The binder covers a mixed surface on its target, a phage baseplate plug family protein from Arcobacteraceae. An acidic helix lies beside strands bearing hydrophobic side chains, and loops with both positive and negative charges complete the site. The binder is a 117-residue nanobody, numbered sequentially along its chain rather than by an antibody convention. The structures and binding effects described here may be plausible, but all are computed predictions, not measurements.

Target sequence: MIKIPIEADPNQSFPVPFENDLIYISLKYKFSGWYMDIKYGDKARNGIRLCSRVLLLKGLNLPFEIIIDDKGLELDPFSLNCFSDGLFDFNIFEREDMEDIRGYDVR

Starting nanobody: QVQLQESGGGLVQPGGSLRLSCAASGSSIRLYNVGWYRQAPGKQREPVAISRLFSSADYAEPVKGRFTISRDNAQNKVYLQMNSLKPEDTAVYYCWLERFIRGVESWGQGTQVTVSS

Modelled complex:
């Protein structure tokens, strides 16, 4: 698992090395919520609202997943500074985690 | 759905120790928050020890320093080590799991702990 520090910047983009390629992440804060565009290889998804403890990349068949840890708050990320204040963690779950993640009943 | 079975409860003298076990089946618990709750007669069920997946364990004030939650992901088990037991610790103890992915909670059937002379 890789924890990514998220700055209180309403418009940011950064690469994350993963295996033999780069995960391209763009984050925007708007309308009291955080939104993500992501690209890895030939796969992409735009406009993903960041919600806590859900599979944000479900259906992309990627060798990783992104899950927001709300640390027991039972809230979705709600302010520009909620990540930088340490209220939420942005976590990338890696290939060794994917068997457990795929085994969960999320219907 | 994870299924939970507690064991290790019983009668113990004040100052004694017990170790509760919770065996999980049906799913790996590796990506679960885990915990123990208790319910004394005539009282509401209350949290005792909660271990969230990426955080330090949280303990109810009356049990801090005496109780320790732990897990063994390889054996799919959760434990509660209870030391320096007091009569006020007498309760039914319930294993609790919350899937890290939102929406699923699982409870055990409970195990009785009685602390009495």
């Amino acid at each position: 698992m890789i924890k990514i520090p998220i700055e209180a910047d309403p418009n940011q983009s950064f690469p994350v090395p993963f295996e033999n390629d780069l995960i391209y992440i763009s984050l925007k804060y708007k309308f009291s919520g955080w939104y993500m565009d992501i690209k890895y290889g030939d796969k992409a998804r735009n406009g993903i609202r960041l919600c806590s403890r859900v599979l944000l990349l479900k259906g992309l068949n990627l060798p990783f997943e992104i899950i927001i840890d709300d640390k027991g708050l039972e809230l979705d990320p709600f302010s520009l500074n909620c990540f930088s204040d340490g209220l939420f963690d942005f976590n990338i779950f890696e290939r060794e985690d994917m068997e457990d993640i795929r085994g969960y009943d999320v219907r | 759905q994870v299924q939970l079975q507690e064991s290790g409860g019983g009668l113990v003298q004040p100052g004694g120790s017990l170790r509760l076990s919770c065996a999980a089946s049906g799913s790996s618990i590796r990506l679960y928050n885990v915990g123990w709750y208790r319910q004394a007669p005539g009282k509401q069920r209350e949290p005792v020890a909660i271990s969230r997946l990426f955080s330090s364990a949280d303990y109810a004030e009356p049990v801090k320093g005496r109780f320790t939650i732990s897990r063994d992901n390889a054996q799919n088990k959760v434990y509660l080590q209870m030391n320096s037991l007091k009569p006020e610790d007498t309760a039914v103890y319930y294993c609790w799991l919350e899937r890290f992915i939102r929406g699923v909670e699982s409870w055990g059937q409970g195990t009785q702990v009685t602390v009495s002379s």

At the start, the nanobody's CDR1 loop lies against the target helix at Asp97, Asp100, Ile101 and Tyr104. CDR2 reaches the target's Met1 and Phe93, while CDR3 spans its Arg53, Ile67, Asp76 and Tyr104. All mutations are in the nanobody, and each mutant is compared with its parent, the best design up to that point.

## Mutant 1: Leu31Ile

How does Leu31Ile fare against the target, compared with the parent?

Result: It is predicted to fare far worse.

In CDR1, Leu31 rests against the target's Asp100, Ile101 and Tyr104, and its backbone hydrogen-bonds to Tyr104. Isoleucine is just as large but branches nearer the backbone, which may fit poorly in this setting. The mutant cannot be placed reliably on the target, so the starting design stays.

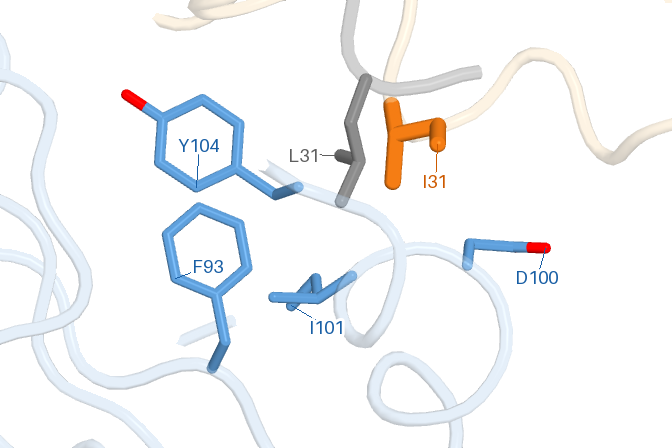
Leu31Ile beside target Phe93, Asp100, Ile101 and Tyr104, with the old side chain gray, the new one orange and target residues blue. Dashes in these pictures mark polar contacts in a single prediction; the text follows the consensus of the predictions, so the two can differ.

## Mutant 2: Ser28Lys/Phe100Val

What does Ser28Lys/Phe100Val do to the bound state?

Result: The bound state is predicted to be stabilized.

In CDR1, Lys28 only grazes the target's Asp100, as serine did. In CDR3, Phe100 lay against the target's Ile67, Asp69 and Phe93, whereas the smaller Val100 meets Phe93 and Tyr104. The binder's Arg52 also leaves the like-charged target Arg53 and touches Lys71. Less bulk and less repulsion may both help, but neither mutation can be credited alone. Both are carried forward.

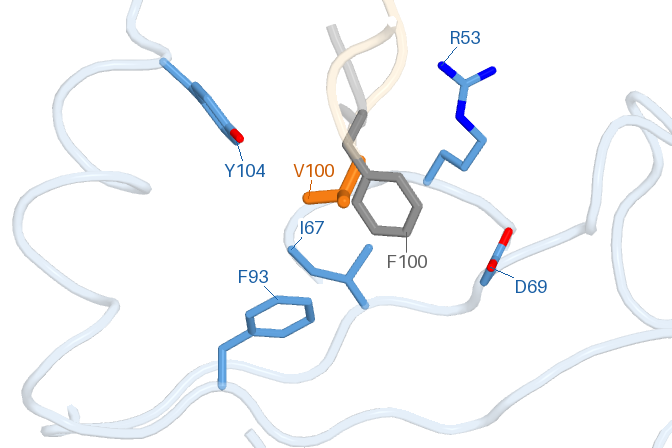
Phe100Val with target Arg53, Ile67, Asp69, Phe93 and Tyr104.

## Mutant 3: Ser55Met/Glu98Asp

If Ser55Met/Glu98Asp were built, would it beat the parent at binding?

Result: Probably not; it is predicted to fall far short.

Ser55 in CDR2 brushes the target's Asp89, and Glu98 in CDR3 forms a salt bridge with the target's Arg53. Methionine adds nonpolar bulk beside an acid, while aspartate keeps the charge but shortens its reach. No dependable complex emerges, and either mutation could be responsible.

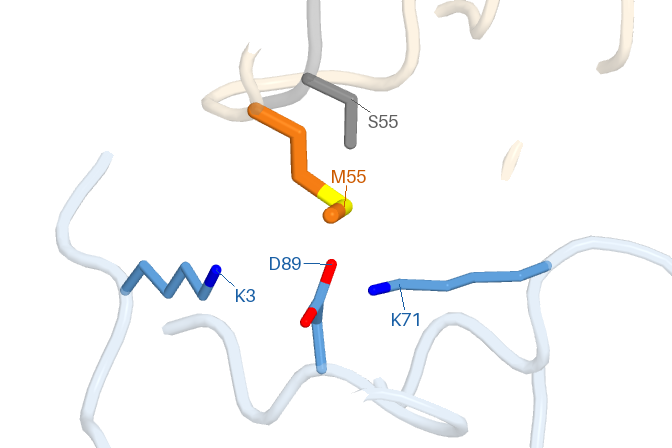
Ser55Met near target Lys3, Lys71 and Asp89.

## Mutant 4: Phe54Leu

Does binding get worse or better with Phe54Leu?

Result: Better, according to the prediction.

Phe54 in CDR2 touches the target's Met1, Asn91 and Phe93. Leucine gives up Phe93 but settles along Met1, Ile2, Lys3 and Asn91, with a backbone hydrogen bond to Lys3. The binder's Ser55 gains a hydrogen bond to the target's Asp89. The smaller hydrophobic side chain seems to let the loop approach the target's first strand. This mutant becomes the parent.

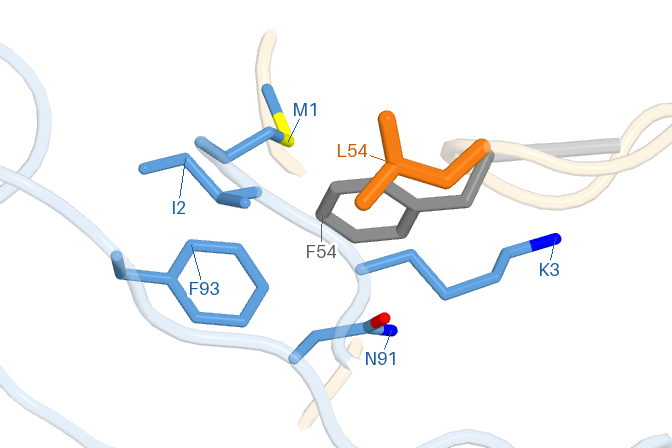
Phe54Leu with target Met1, Ile2, Lys3, Asn91 and Phe93.

## Mutant 5: Glu98Ser

Suppose you need a binder at least as good as the parent. Does Glu98Ser clear that bar?

Result: Yes, it is predicted to roughly match it.

Glu98 lies against the target's Arg53 and pairs with its charge. Serine offers a hydrogen bond to the same arginine, which apparently serves about as well, so the salt bridge looks dispensable. With nothing gained, the parent keeps Glu98.

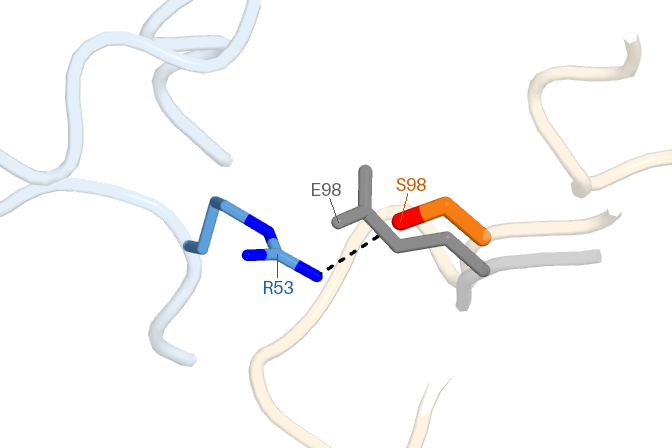
Glu98Ser beside target Arg53.

## Mutant 6: Arg102Pro

What is the expected effect of Arg102Pro on binding?

Result: It is expected to diminish binding greatly.

Arg102 in CDR3 forms a salt bridge with the target's Asp76, lies along its Arg53, and hydrogen-bonds to the backbone of its Ser52 and Arg53. Proline has neither the charge nor a backbone NH, and it constrains the loop. Any of these could explain why no convincing binding position is found.

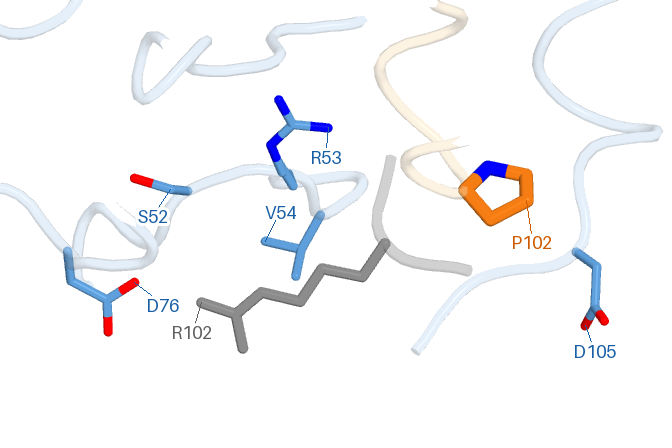
Arg102Pro with target Ser52, Arg53, Val54, Asp76 and Asp105.

## Mutant 7: Arg52Ala

How does Arg52Ala fare next to the parent?

Result: It fares far worse in the prediction.

In this parent, Arg52 of CDR2 forms a salt bridge with the target's Asp69 and leans on Lys71. Alanine is too short and uncharged to do either job. The complex becomes uncertain, suggesting that this arginine helps anchor the loop.

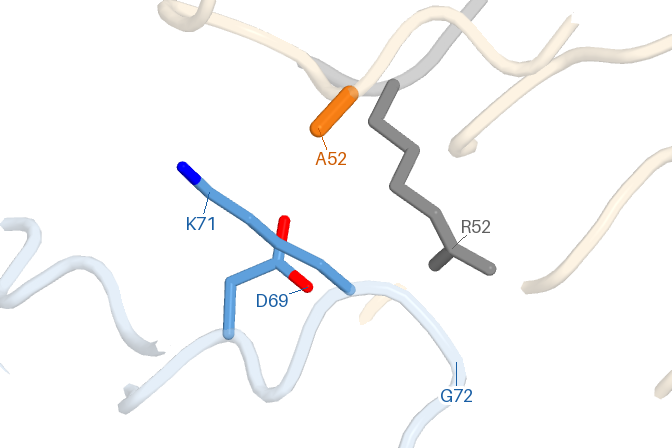
Arg52Ala near target Asp69, Lys71 and Gly72.

## Mutant 8: Leu31Phe

How would you describe the impact of Leu31Phe on the bound state?

Result: The modeled bound state is strongly destabilized.

The binder's Leu31 now nestles among the target's Met1, Phe93, Asp97, Asp100 and Ile101. Phenylalanine is also hydrophobic, but its rigid ring may be too large for so enclosed a space. The mutant has no well-defined place on the target.

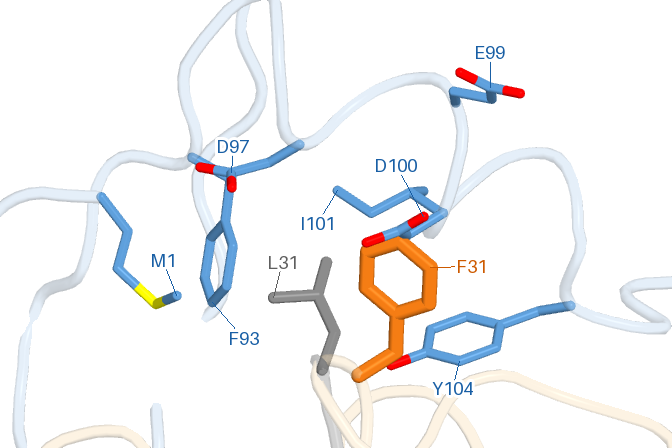
Leu31Phe, laid onto the parent's pose, among target Met1, Phe93, Asp97, Asp100, Ile101 and Tyr104.

## Mutant 9: Lys28Tyr

Would Lys28Tyr outdo the parent at binding the target?

Result: Probably not; the prediction puts it far behind.

The binder's Lys28 only skims the target's Asp100, yet with tyrosine there is no trustworthy complex. So light a contact does not explain the loss. A bulky, neutral ring may simply suit the acidic helix less than a flexible, positive side chain.

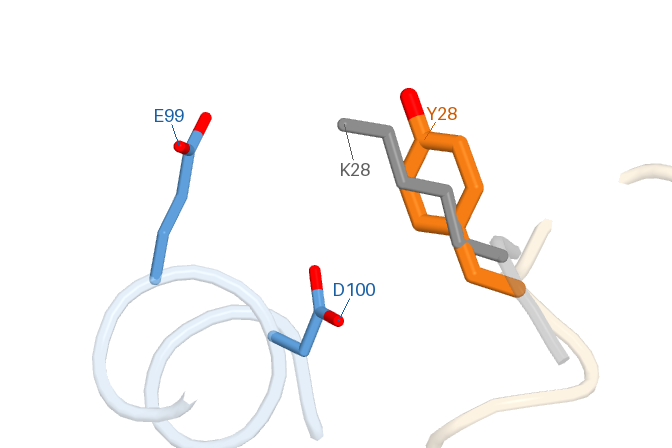
Lys28Tyr, laid onto the parent's pose, near target Glu99 and Asp100.

## Mutant 10: Arg52Thr

Is binding worse or better with Arg52Thr?

Result: Much worse, by prediction.

Threonine loses the salt bridge to the target's Asp69 and hardly reaches Asp69 or Lys71. Other contacts go too: binder Leu31 leaves target Met1, and binder Leu54 loses its backbone hydrogen bond to target Lys3. A short polar side chain apparently cannot replace arginine's length and charge.

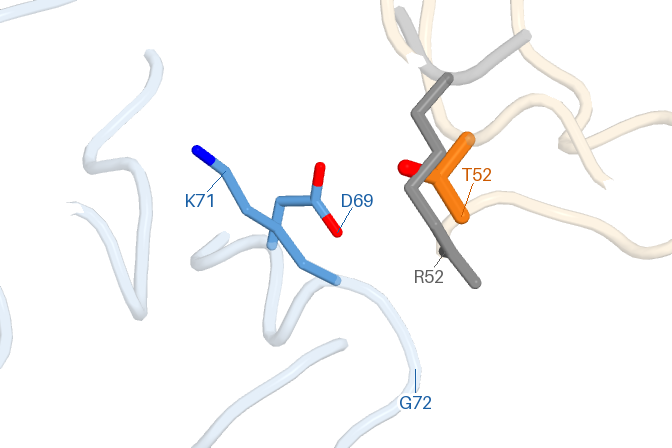
Arg52Thr near target Asp69, Lys71 and Gly72.

## Mutant 11: Arg102Val

Is Arg102Val at least as good a binder as the parent?

Result: No, it is expected to fall well short.

Unlike proline, valine keeps a backbone NH that could bond to the target's Arg53, yet the binding position is again unresolved. This points to the arginine side chain itself, which reaches the target's Asp76 and the backbone of its Ser52.

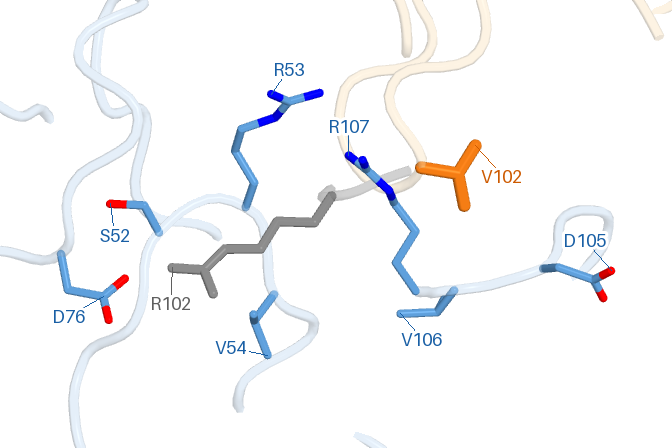
Arg102Val with target Ser52, Arg53, Val54, Asp76 and Asp105.

## Mutant 12: Ser55Lys

In short, what should Ser55Lys do to binding?

Result: It is expected to weaken binding sharply.

The binder's Ser55 hydrogen-bonds to the target's Asp89. Lysine could in principle pair with that acid, but no credible complex forms. It may be too long for the spot, and the target's nearby Lys3 and Lys71 could repel it. Limited room would also fit the earlier mutant containing Ser55Met.

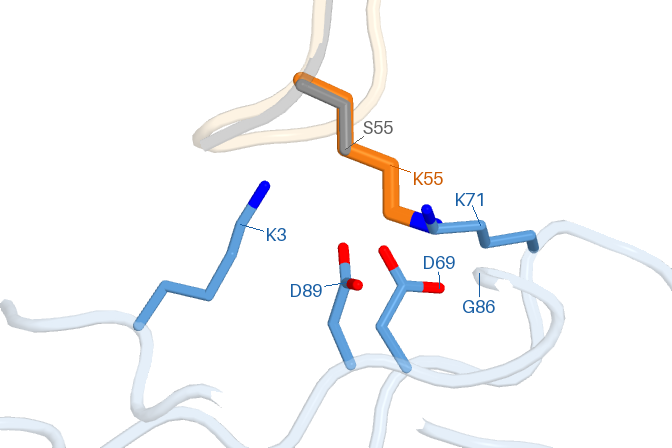
Ser55Lys, laid onto the parent's pose, near target Lys3, Asp69, Lys71 and Asp89.

## Mutant 13: Ile101Phe

How does Ile101Phe compare with the parent against the target?

Result: It is computed to fare far worse.

The binder's Ile101, in CDR3, fits among the target's Arg53, Leu55, Ile67 and Tyr104, with a backbone hydrogen bond to Arg53. With phenylalanine, the nanobody cannot be positioned with any certainty. The ring probably overfills this largely hydrophobic recess.

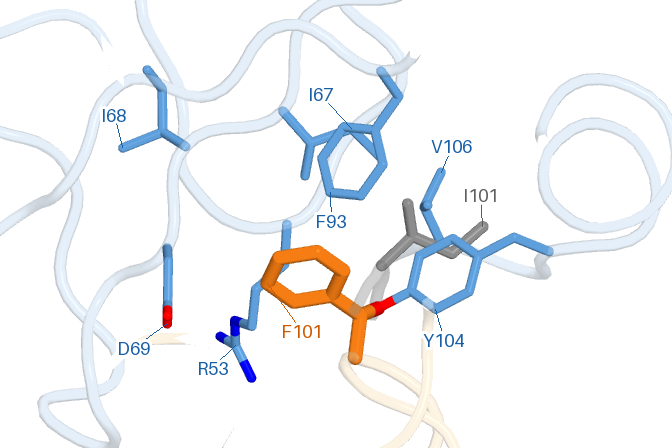
Ile101Phe with target Arg53, Ile67, Asp69, Phe93 and Tyr104.

## Mutant 14: Arg52Asp

What happens to the bound state with Arg52Asp?

Result: It is predicted to be greatly destabilized.

Aspartate puts a negative charge where arginine paired with the target's Asp69, and any attraction to the target's Lys71 does not yield a reliable complex. Together with alanine and threonine, it suggests that this position needs a long, positive side chain.

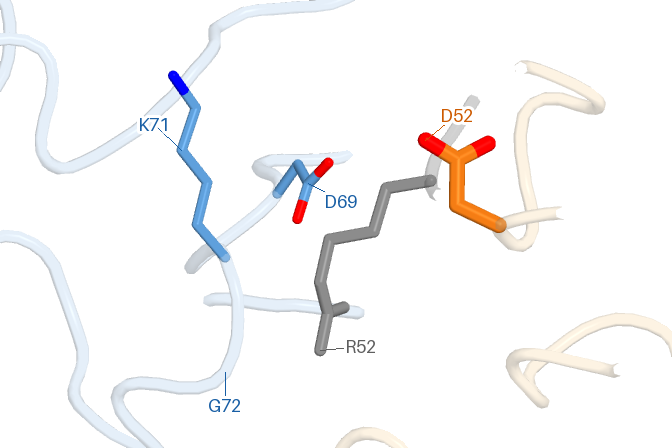
Arg52Asp near target Asp69, Lys71 and Gly72.

## Mutant 15: Leu31Ile

Made on the current parent, would Leu31Ile beat it at binding?

Result: Most likely yes, and by a wide predicted margin.

Ile31 gives up the target's Met1 and adds close contact with Tyr104, keeping Phe93, Asp97, Asp100, Ile101 and the backbone hydrogen bond. Nearby, binder Lys28 gains a salt bridge to target Asp100, and binder Arg30 gains one to Glu96. CDR1 seems better seated on the helix.

The same mutation fared far worse in the starting design. Ser28Lys, Phe100Val and Phe54Leu have arrived since, so its value appears to depend on that background, though no single change can be picked out. This mutant becomes the parent.

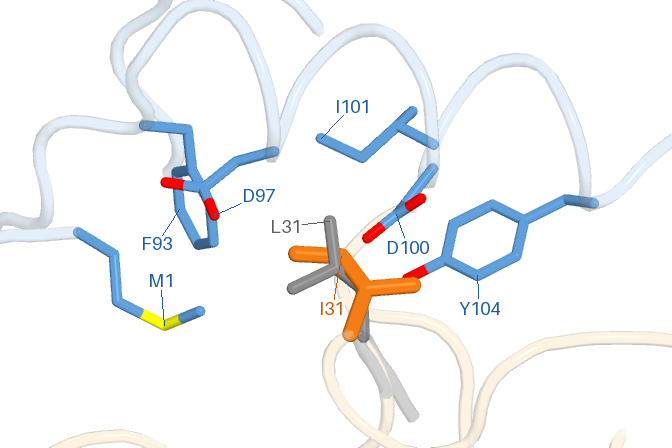
Leu31Ile with target Met1, Phe93, Asp97, Asp100, Ile101 and Tyr104.

## Mutant 16: Tyr32Asn

Does Tyr32Asn make binding worse or better?

Result: Far worse, the prediction says.

Tyr32 in CDR1 rests against the target's Tyr104, and asparagine trades that contact for a hydrogen bond. Binder Val100 loses its backbone hydrogen bond to Tyr104, and binder Ile101 no longer presses against target Arg53. Despite new hydrophobic contacts elsewhere, a small amide seems a poor substitute for a broad aromatic surface.

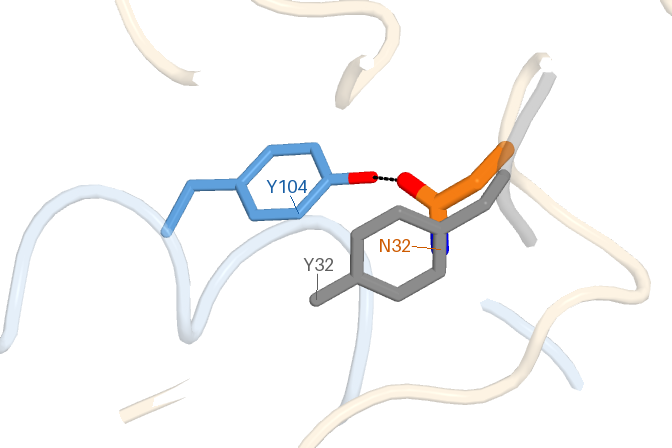
Tyr32Asn beside target Tyr104.

## Mutant 17: Asn33Thr

Does Asn33Thr meet the standard set by the parent?

Result: No, its predicted binding falls far below it.

Asn33 in CDR1 has only a glancing contact with the target's Asp69, and threonine makes no lasting contact at all. The binder's Lys28 and Arg30 both lose their salt bridges to target Asp100, although its Ser27 gains a hydrogen bond there. Asn33 may therefore matter mainly by shaping the loop.

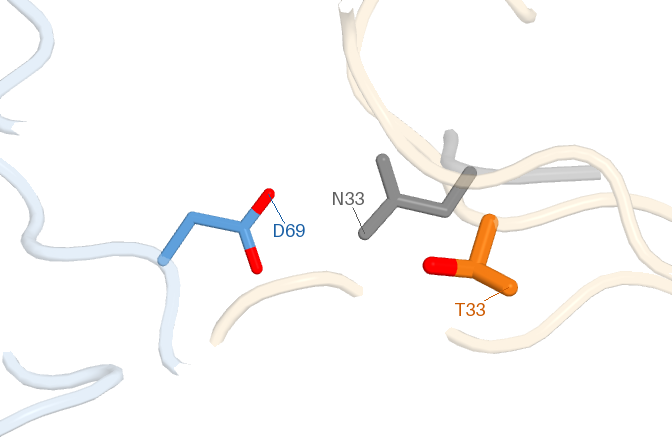
Asn33Thr near target Asp69.

## What this target wants

The best design is mutant 15, carrying Ser28Lys/Leu31Ile/Phe54Leu/Phe100Val. It is predicted to bind far better than the starting nanobody, with a confidently modeled interface.

Final nanobody: QVQLQESGGGLVQPGGSLRLSCAASGSKIRIYNVGWYRQAPGKQREPVAISRLLSSADYAEPVKGRFTISRDNAQNKVYLQMNSLKPEDTAVYYCWLERVIRGVESWGQGTQVTVSS

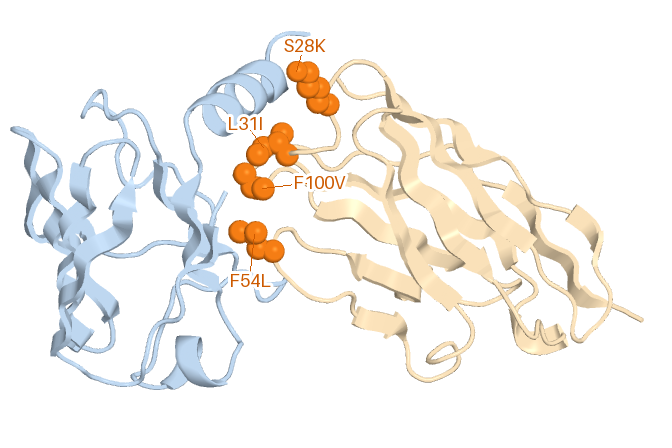
The whole final complex, with the target pale blue, the binder pale orange and side chains that differ from the start as orange spheres.

The predictions favor long, positive side chains facing the target's acids. The binder's Lys28 and Arg30 face the helix at Glu96, Asp97 and Asp100, its Arg52 pairs with Asp69, and its Arg102 pairs with Asp76.

Across the hydrophobic center, they favor medium or small aliphatic side chains. The binder's Ile31 and Val100 cover the target's Phe93 and Tyr104, its Ile101 sits by Leu55 and Ile67, and its Leu54 lies along the N-terminus. Ile31 is favored only with the other mutations present.

They also favor keeping the binder's aromatic Tyr32 against target Tyr104, its small Ser55 beside target Asp89, and its Asn33. Position 98 accepts glutamate or serine opposite target Arg53. The changes to avoid are aromatic rings at binder positions 28, 31 and 101, a long side chain at 55, and loss of the arginine at 52 or 102.